# Side-chain replacements in a minibinder against a bS18 acetyltransferase

The target is [ribosomal protein bS18]-alanine N-acetyltransferase from Pseudomonadota.

Target sequence: MARRPEEFTRAFSPERMMLSDISEVVALEQSVSPTPWSKTIFTDCLKAGYECWVLRSPEVFGYLIFASAAQESHLLNIAIHPDSQGRGFGSSFLEFAISLAAKEGADRLFLEVRPSNSSARALYQKKDFRFLGRRPNYYGRPAKEDALVLSLEFKPD

Starting minibinder sequence: MLKEEVKELFEKEYKKGLEMEEKAAKYLEENKDDDDNASELFSKYVYLEKLRIAIKQLKMAYKNYLNGESDKKVVLAAETIAMVIKKLQ

Predicted complex (target, then binder):
């Protein structure tokens, strides 16, 4: 079995998102989301000073956006390129967000997820996220769905 | 900024933020089944969440400012509220 160096060297190394990443981030968002965020939404997150991170090798293959207010953090968007899914990057990126939110003093982390996104829901359940509620018809066409609102409670020692 | 200017900025944008949050939340609830505008409604949900976050950030930033921190986070949160309000209108 042949091993390819580029596959072996692709590693989990989060870097802060920059304006120069936005075109690749938007393209990735469009490839993984039925209701993709616009370029404007991503640039507004950077302007607002949110935690915006990417994975590169060297092309963007993942991104993460979350924001903190008081003792709460909100995971606003997370994605891994389809070619890199199933390799633990999503789990590692979520752990990175959880760790960073906890270090910033958050007591809890909130997110929204499609009911039909069974792999994300399984990951969140494994990380002890709990159901809080439902936002009707939050996700628009073509696959209109409610959003499940989940939270993770931090228990600092 | 002068202390009075920071107070006026906080009061103005906090009030505007709360008013828009209520208006946008009501609009989205009243229109939740509108298939013809689903894409626009999703965008408004995203910005409403940003507004709620920015309102909390502004309140915390002003409290911290009164306790001796700089006005920079107050200004950032207030500007974020103003920007998001334009997207929700």
């Amino acid at each position: 079995m042949a091993r390819r160096p580029e596959e072996f060297t692709r590693a989990f190394s989060p870097e802060r998102m920059m304006l120069s990443d936005i075109s690749e981030v938007v393209a990735l968002e469009q490839s993984v989301s039925p209701t993709p965020w616009s370029k404007t939404i991503f640039t507004d997150c950077l302007k607002a000073g949110y935690e915006c991170w990417v994975l590169r090798s060297p092309e963007v293959f993942g991104y993460l956006i979350f924001a903190s207010a008081a003792q709460e953090s909100h995971l606003l968007n997370i994605a891994i390129h389809p070619d890199s899914q199933g390799r633990g990057f999503g789990s590692s990126f979520l752990e990175f967000a959880i760790s960073l939110a906890a270090k910033e003093g958050a007591d809890r982390l909130f997110l929204e997820v499609r009911p039909s996104n069974s792999s994300a829901r399984a990951l969140y359940q494994k990380k002890d996220f709990r159901f809080l509620g439902r936002r009707p018809n939050y996700y628009g066409r073509p696959a209109k769905e409610d959003a499940l609102v989940l939270s993770l409670e931090f228990k600092p020692d | 900024m002068l202390k009075e200017e920071v107070k006026e900025l906080f009061e103005k944008e906090y009030k505007k933020g709360l008013e828009m949050e209520e208006k946008a939340a009501k609009y989205l609830e009243e229109n939740k089944d509108d298939d013809d505008n689903a894409s626009e409604l999703f965008s408004k949900y995203v910005y409403l969440e940003k507004l709620r976050i920015a309102i909390k950030q502004l309140k915390m930033a002003y409290k911290n400012y009164l306790n001796g921190e700089s006005d920079k986070k107050v200004v950032l949160a207030a500007e974020t509220i103003a920007m998001v309000i334009k997207k929700l209108q």

All structures and binding effects described here are computed predictions, and none has been measured.

## 1. E49K

The replacement E49K, in the binder's second helix, is predicted to weaken binding greatly. In the starting design, the glutamate hydrogen-bonds to target H74 and forms a salt bridge with R135, although it also lies near the like-charged E112. The variant cannot be placed reliably on the target. In this setting, giving up both polar links and bringing a positive charge toward R135 probably costs more than it gains.

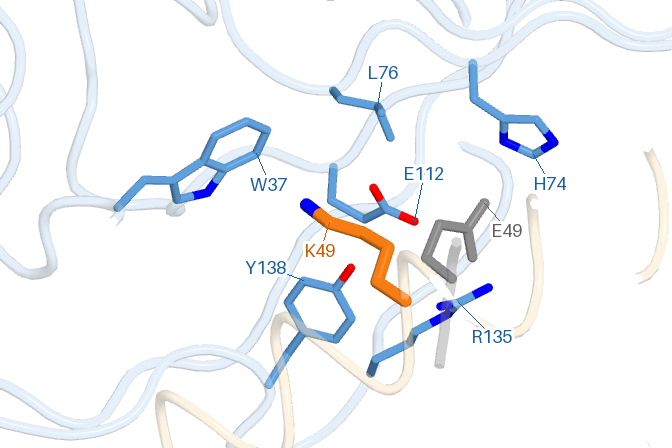
Binder replacement E49K, with the old side chain in gray, the new one in orange, and target residues including H74, E112 and R135 in blue. Here and below, any dashes link polar atoms that lie close in one sampled model; the text goes by what most predictions agree on, which may be fewer bonds.

## 2. D35S and F42A

Together, D35S and F42A are computed to be highly unfavorable. Binder D35, in a loop, pairs with target K144 and makes a backbone hydrogen bond to R141, while binder F42, in helix 2, nestles among target T35, W37, Y138 and Y139. No dependable binding mode remains. Either the lost charge or the lost aromatic ring could be responsible.

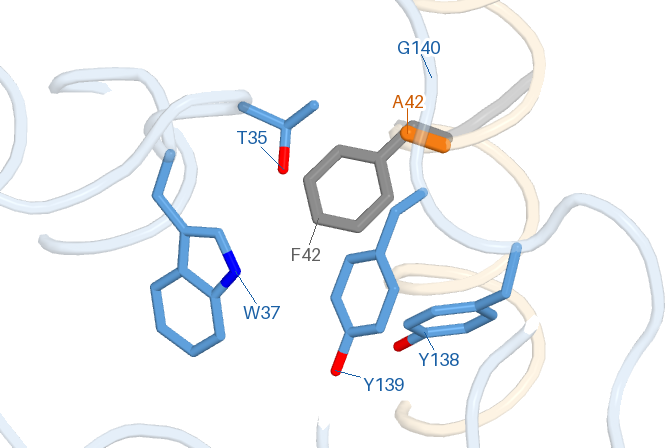
F42A near target T35, W37, Y138 and Y139, with the variant laid onto the earlier design's pose.

## 3. D33S

With D33S, the modelled interface deteriorates. The aspartate, in the same binder loop, hydrogen-bonds to target N137, and the variant's position on the target is uncertain. Serine can also form hydrogen bonds, but it is shorter and uncharged, and may not reach this partner.

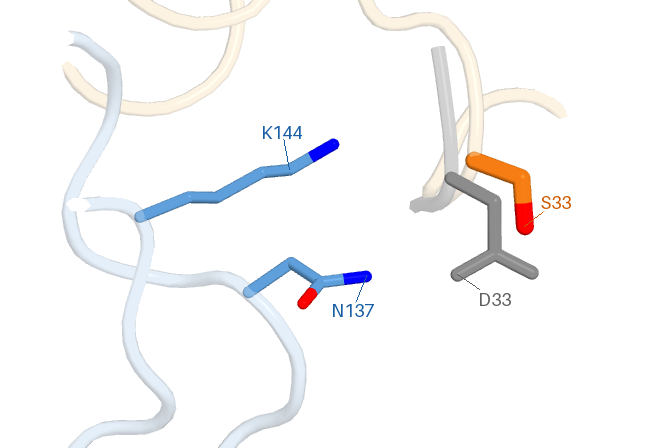
D33S beside target N137 and K144, with the variant superimposed on the earlier design's pose.

## 4. D33H

At the same position, D33H is predicted to diminish binding. Histidine is larger than serine and also polar, yet it too leaves the complex poorly defined. The two results suggest that the link to target N137 depends on the shape or charge of aspartate.

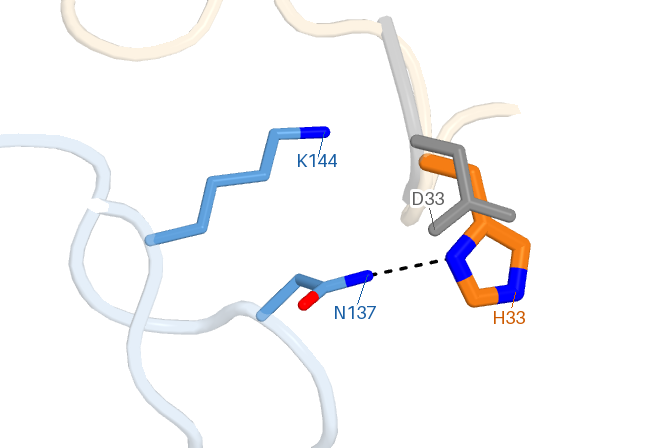
D33H with target N137 and K144.

## 5. F42G

F42G is computed to be unfavorable. Glycine removes the ring that lies against target T35, W37, Y138 and Y139, and no trustworthy arrangement emerges. This single replacement shows that binder position 42 matters by itself, probably because it covers a largely aromatic patch, though glycine may also loosen the helix.

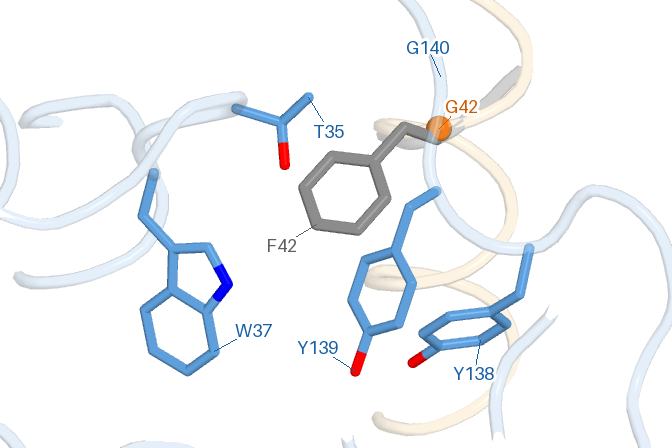
F42G among target T35, W37, Y138 and Y139.

## 6. N37D

The loop replacement N37D is predicted to weaken binding. Binder N37 has no persistent partner on the target and the variant has no reliable placement, so contacts do not explain the result. Another negative charge in an already acidic loop might disturb its conformation.

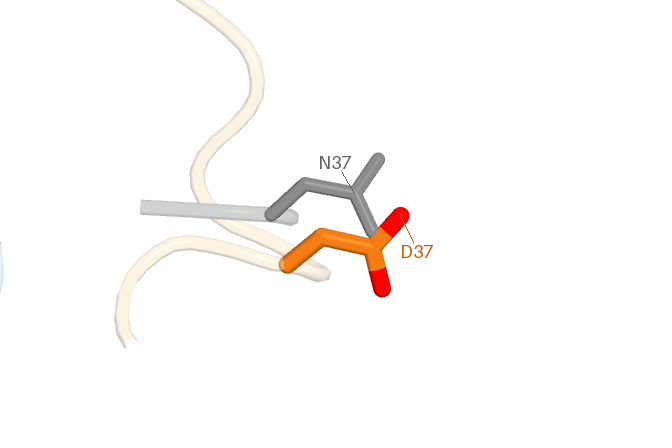
N37D, with no target residue close enough to be drawn.

## 7. D33Y and Y45Q

When D33Y is combined with Y45Q, the modelled interface deteriorates sharply. The binder gives up both the aspartate that bonds to target N137 and the helix 2 tyrosine that rests against target Y138, and its orientation becomes uncertain. The result fits the earlier sensitivity of position 33, but the share due to lost aromatic packing cannot be separated.

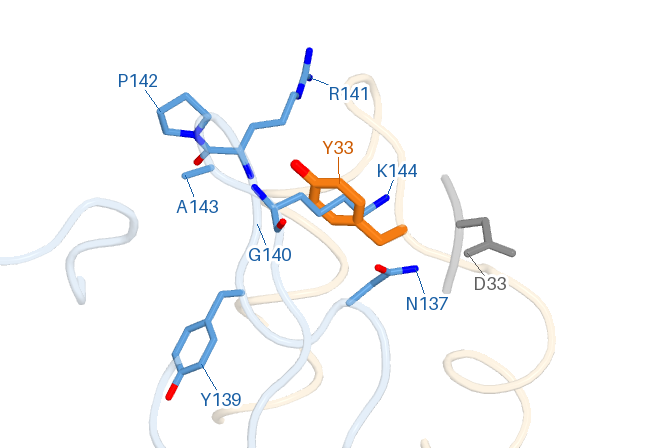
D33Y near target N137, R141 and K144, with the variant overlaid on the earlier design's pose.

## 8. S43E

S43E, in helix 2, is predicted to boost binding greatly. The serine only grazes target I41, whereas glutamate lies against I41 and hydrogen-bonds to target S38. Its length probably serves both purposes, with the methylene groups covering the isoleucine and the carboxylate reaching a polar partner. This variant succeeds the starting design as the running best.

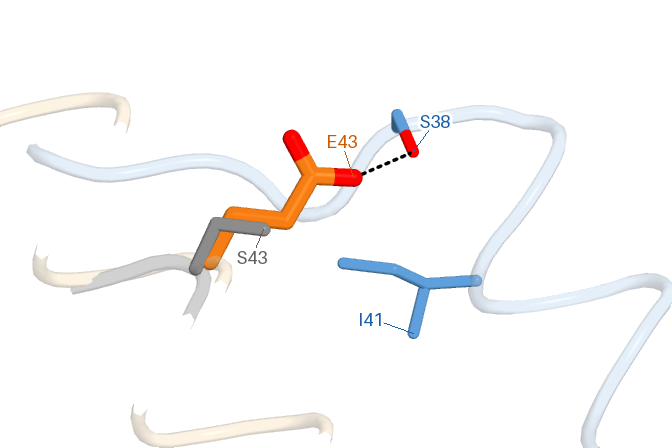
S43E alongside target S38 and I41.

## 9. D35N and E43K

Applied to the new running best, D35N and E43K are computed to be strongly unfavorable. Binder D35 here forms salt bridges with target R141 and K144, which neutral asparagine cannot keep. Lysine at binder position 43 removes the carboxylate that bonds to target S38. The complex is no longer well defined, and either replacement may contribute.

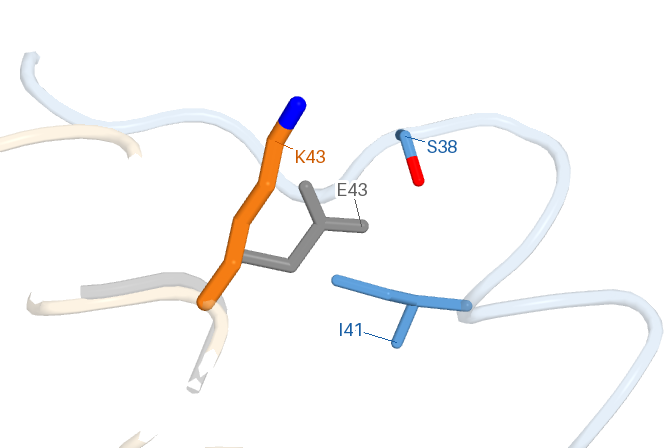
E43K beside target S38 and I41, with the variant laid onto the earlier design's pose.

## 10. S39D

S39D leaves predicted binding essentially unchanged. The serine, early in helix 2, has no stable target contact, while the aspartate leans on target R141 and forms a salt bridge with it. However, binder D35 loses its salt bridge, packing and backbone hydrogen bond to that arginine. R141 appears simply to exchange partners, and the replacement is not carried forward.

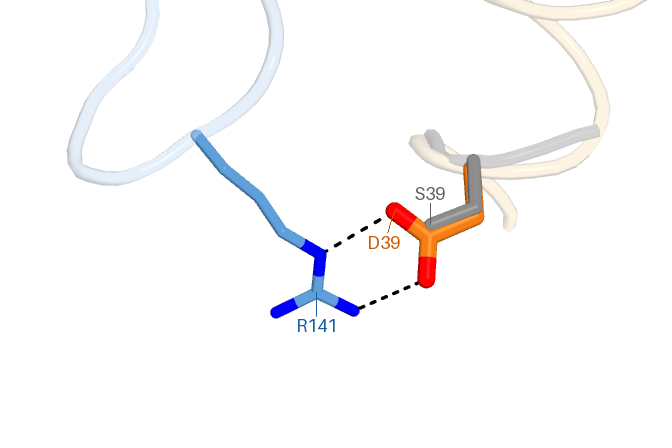
S39D next to target R141.

## 11. A38D and F42D

The pair A38D and F42D is predicted to diminish binding severely. At binder position 38, aspartate keeps the alanine's contact with target R141 but not with G140. At position 42, a hydrogen bond to the G140 backbone replaces the packing against target T35, W37, Y138 and Y139. Binder D35 also loses its packing and salt bridge with R141. A carboxylate probably suits the aromatic patch poorly, although its effect is not isolated here.

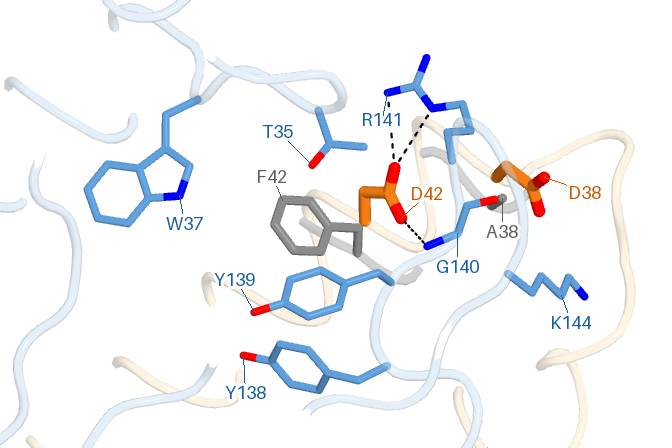
F42D and A38D with target residues including W37, Y138, G140 and R141.

## 12. E49K

E49K, now made in the design carrying S43E, is predicted to strengthen binding. In this background, binder E49 touches target L76 and sits near the like-charged E112, without its original links to H74 and R135. Lysine lies along H74, L76 and E112 and turns the repulsion into a salt bridge. The contrast with variant 1 plausibly arises because the glutamate now has little to lose, so a replacement's value can depend on the rest of the design. The variant becomes the running best.

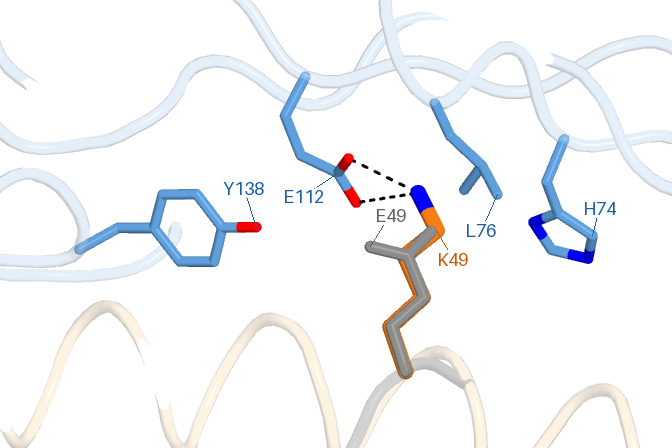
E49K among target H74, L76, E112 and Y138.

## 13. E43D

With E43D, the modelled interface deteriorates markedly. Both acids contact target I41, and the hydrogen bond to target S38 is not evident in either design. Elsewhere, binder D33 gains a backbone hydrogen bond to target K144, while binder D35 loses its own to target R141. These shifts do not readily explain so large an effect. The shorter reach and lower helix propensity of aspartate may contribute.

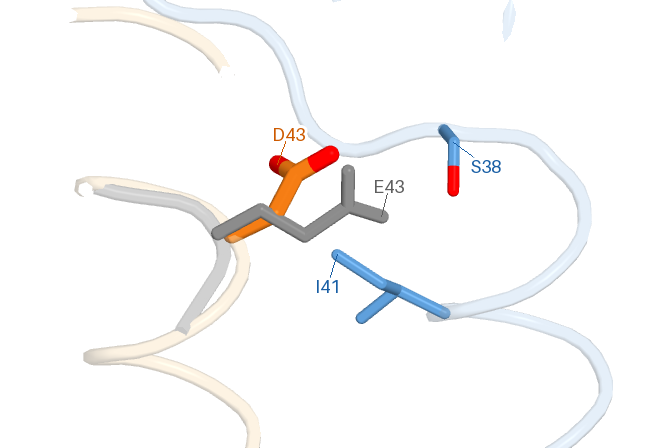
E43D with target S38 and I41.

## 14. V46P

V46P is computed to be very unfavorable. The valine sits within helix 2, against target W37 and I41, and the proline variant finds no convincing binding mode. Proline lacks the amide hydrogen needed for helical hydrogen bonding, so it probably distorts the helix that carries much of the interface.

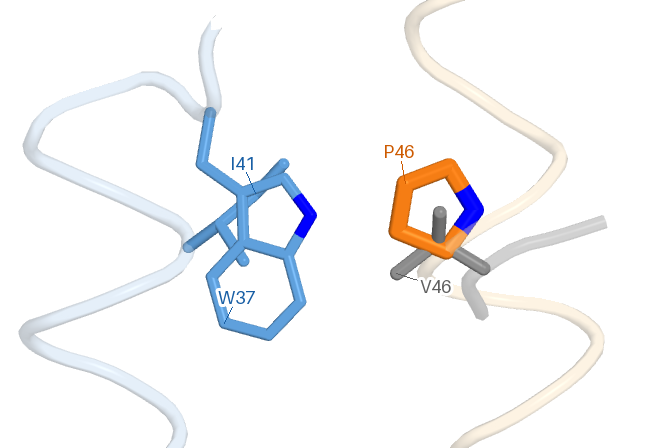
V46P near target W37 and I41.

## 15. K50M and M60Q

With K50M and M60Q, both in helix 2, the modelled interface improves greatly. Binder K50 contacts only target Y50, whereas methionine also fits against target D44 and C45. A flexible, uncharged side chain may be easier to bury there. At binder position 60, methionine rests on target A70, which glutamine merely brushes. The contacts point toward K50M, but neither replacement is tested alone. Both are carried forward.

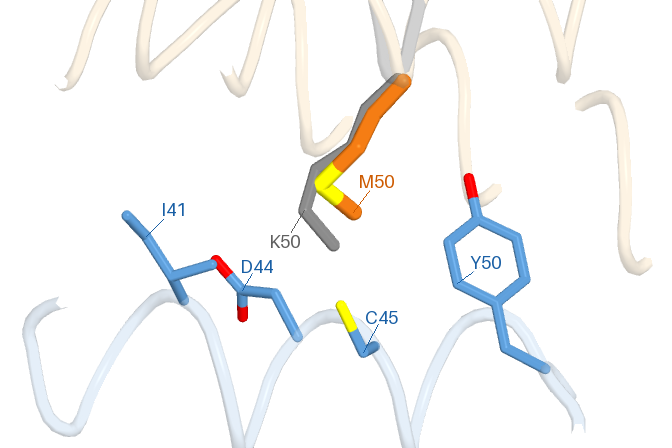
K50M with target I41, D44, C45 and Y50.

## The best design and what the target favors

The best design overall is variant 15, which carries S43E, E49K, K50M and M60Q. Its interface is modelled with confidence, and it is predicted to bind far better than the starting design.

Final sequence: MLKEEVKELFEKEYKKGLEMEEKAAKYLEENKDDDDNASELFEKYVYLKMLRIAIKQLKQAYKNYLNGESDKKVVLAAETIAMVIKKLQ

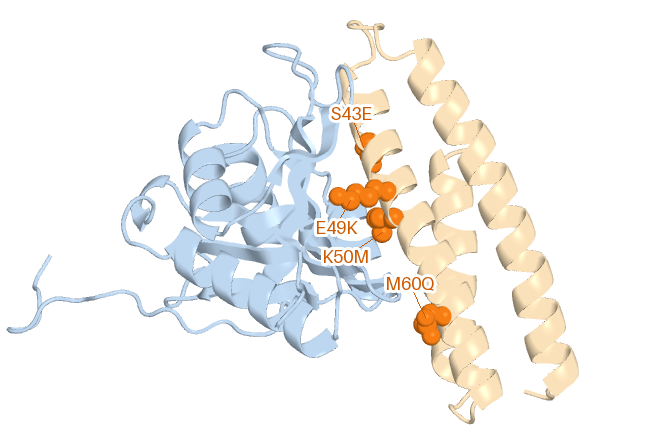
The whole final complex, with the target in pale blue, the binder in pale orange and the side chains that differ from the start as orange spheres.

The predictions favor a binder whose second helix presents a largely nonpolar face. An aromatic ring at position 42 covers target T35, W37, Y138 and Y139, supported by binder Y45 and V46. Further along, binder M50 and I53 meet target Y50, although methionine is favored only as part of a pair with Q60.

Around this face, the predictions favor specific charged side chains. Glutamate at binder position 43 reaches target S38 and I41 in the final model, and lysine at 49 pairs with target E112, a benefit seen only with E43 present. In the loop, binder D33 bonds to target N137, and binder D35 pairs with target K144, though D35 is never replaced alone. Binder Y47, M83 and K87 engage target D44, and binder K56 pairs with target E72, but these positions, like I53, remain untested.

The models argue against removing the ring at binder position 42, shortening E43 to aspartate, replacing D33, adding an acid at 37 or placing proline at 46. They also suggest that a new salt bridge offers little when it takes its partner from an existing one.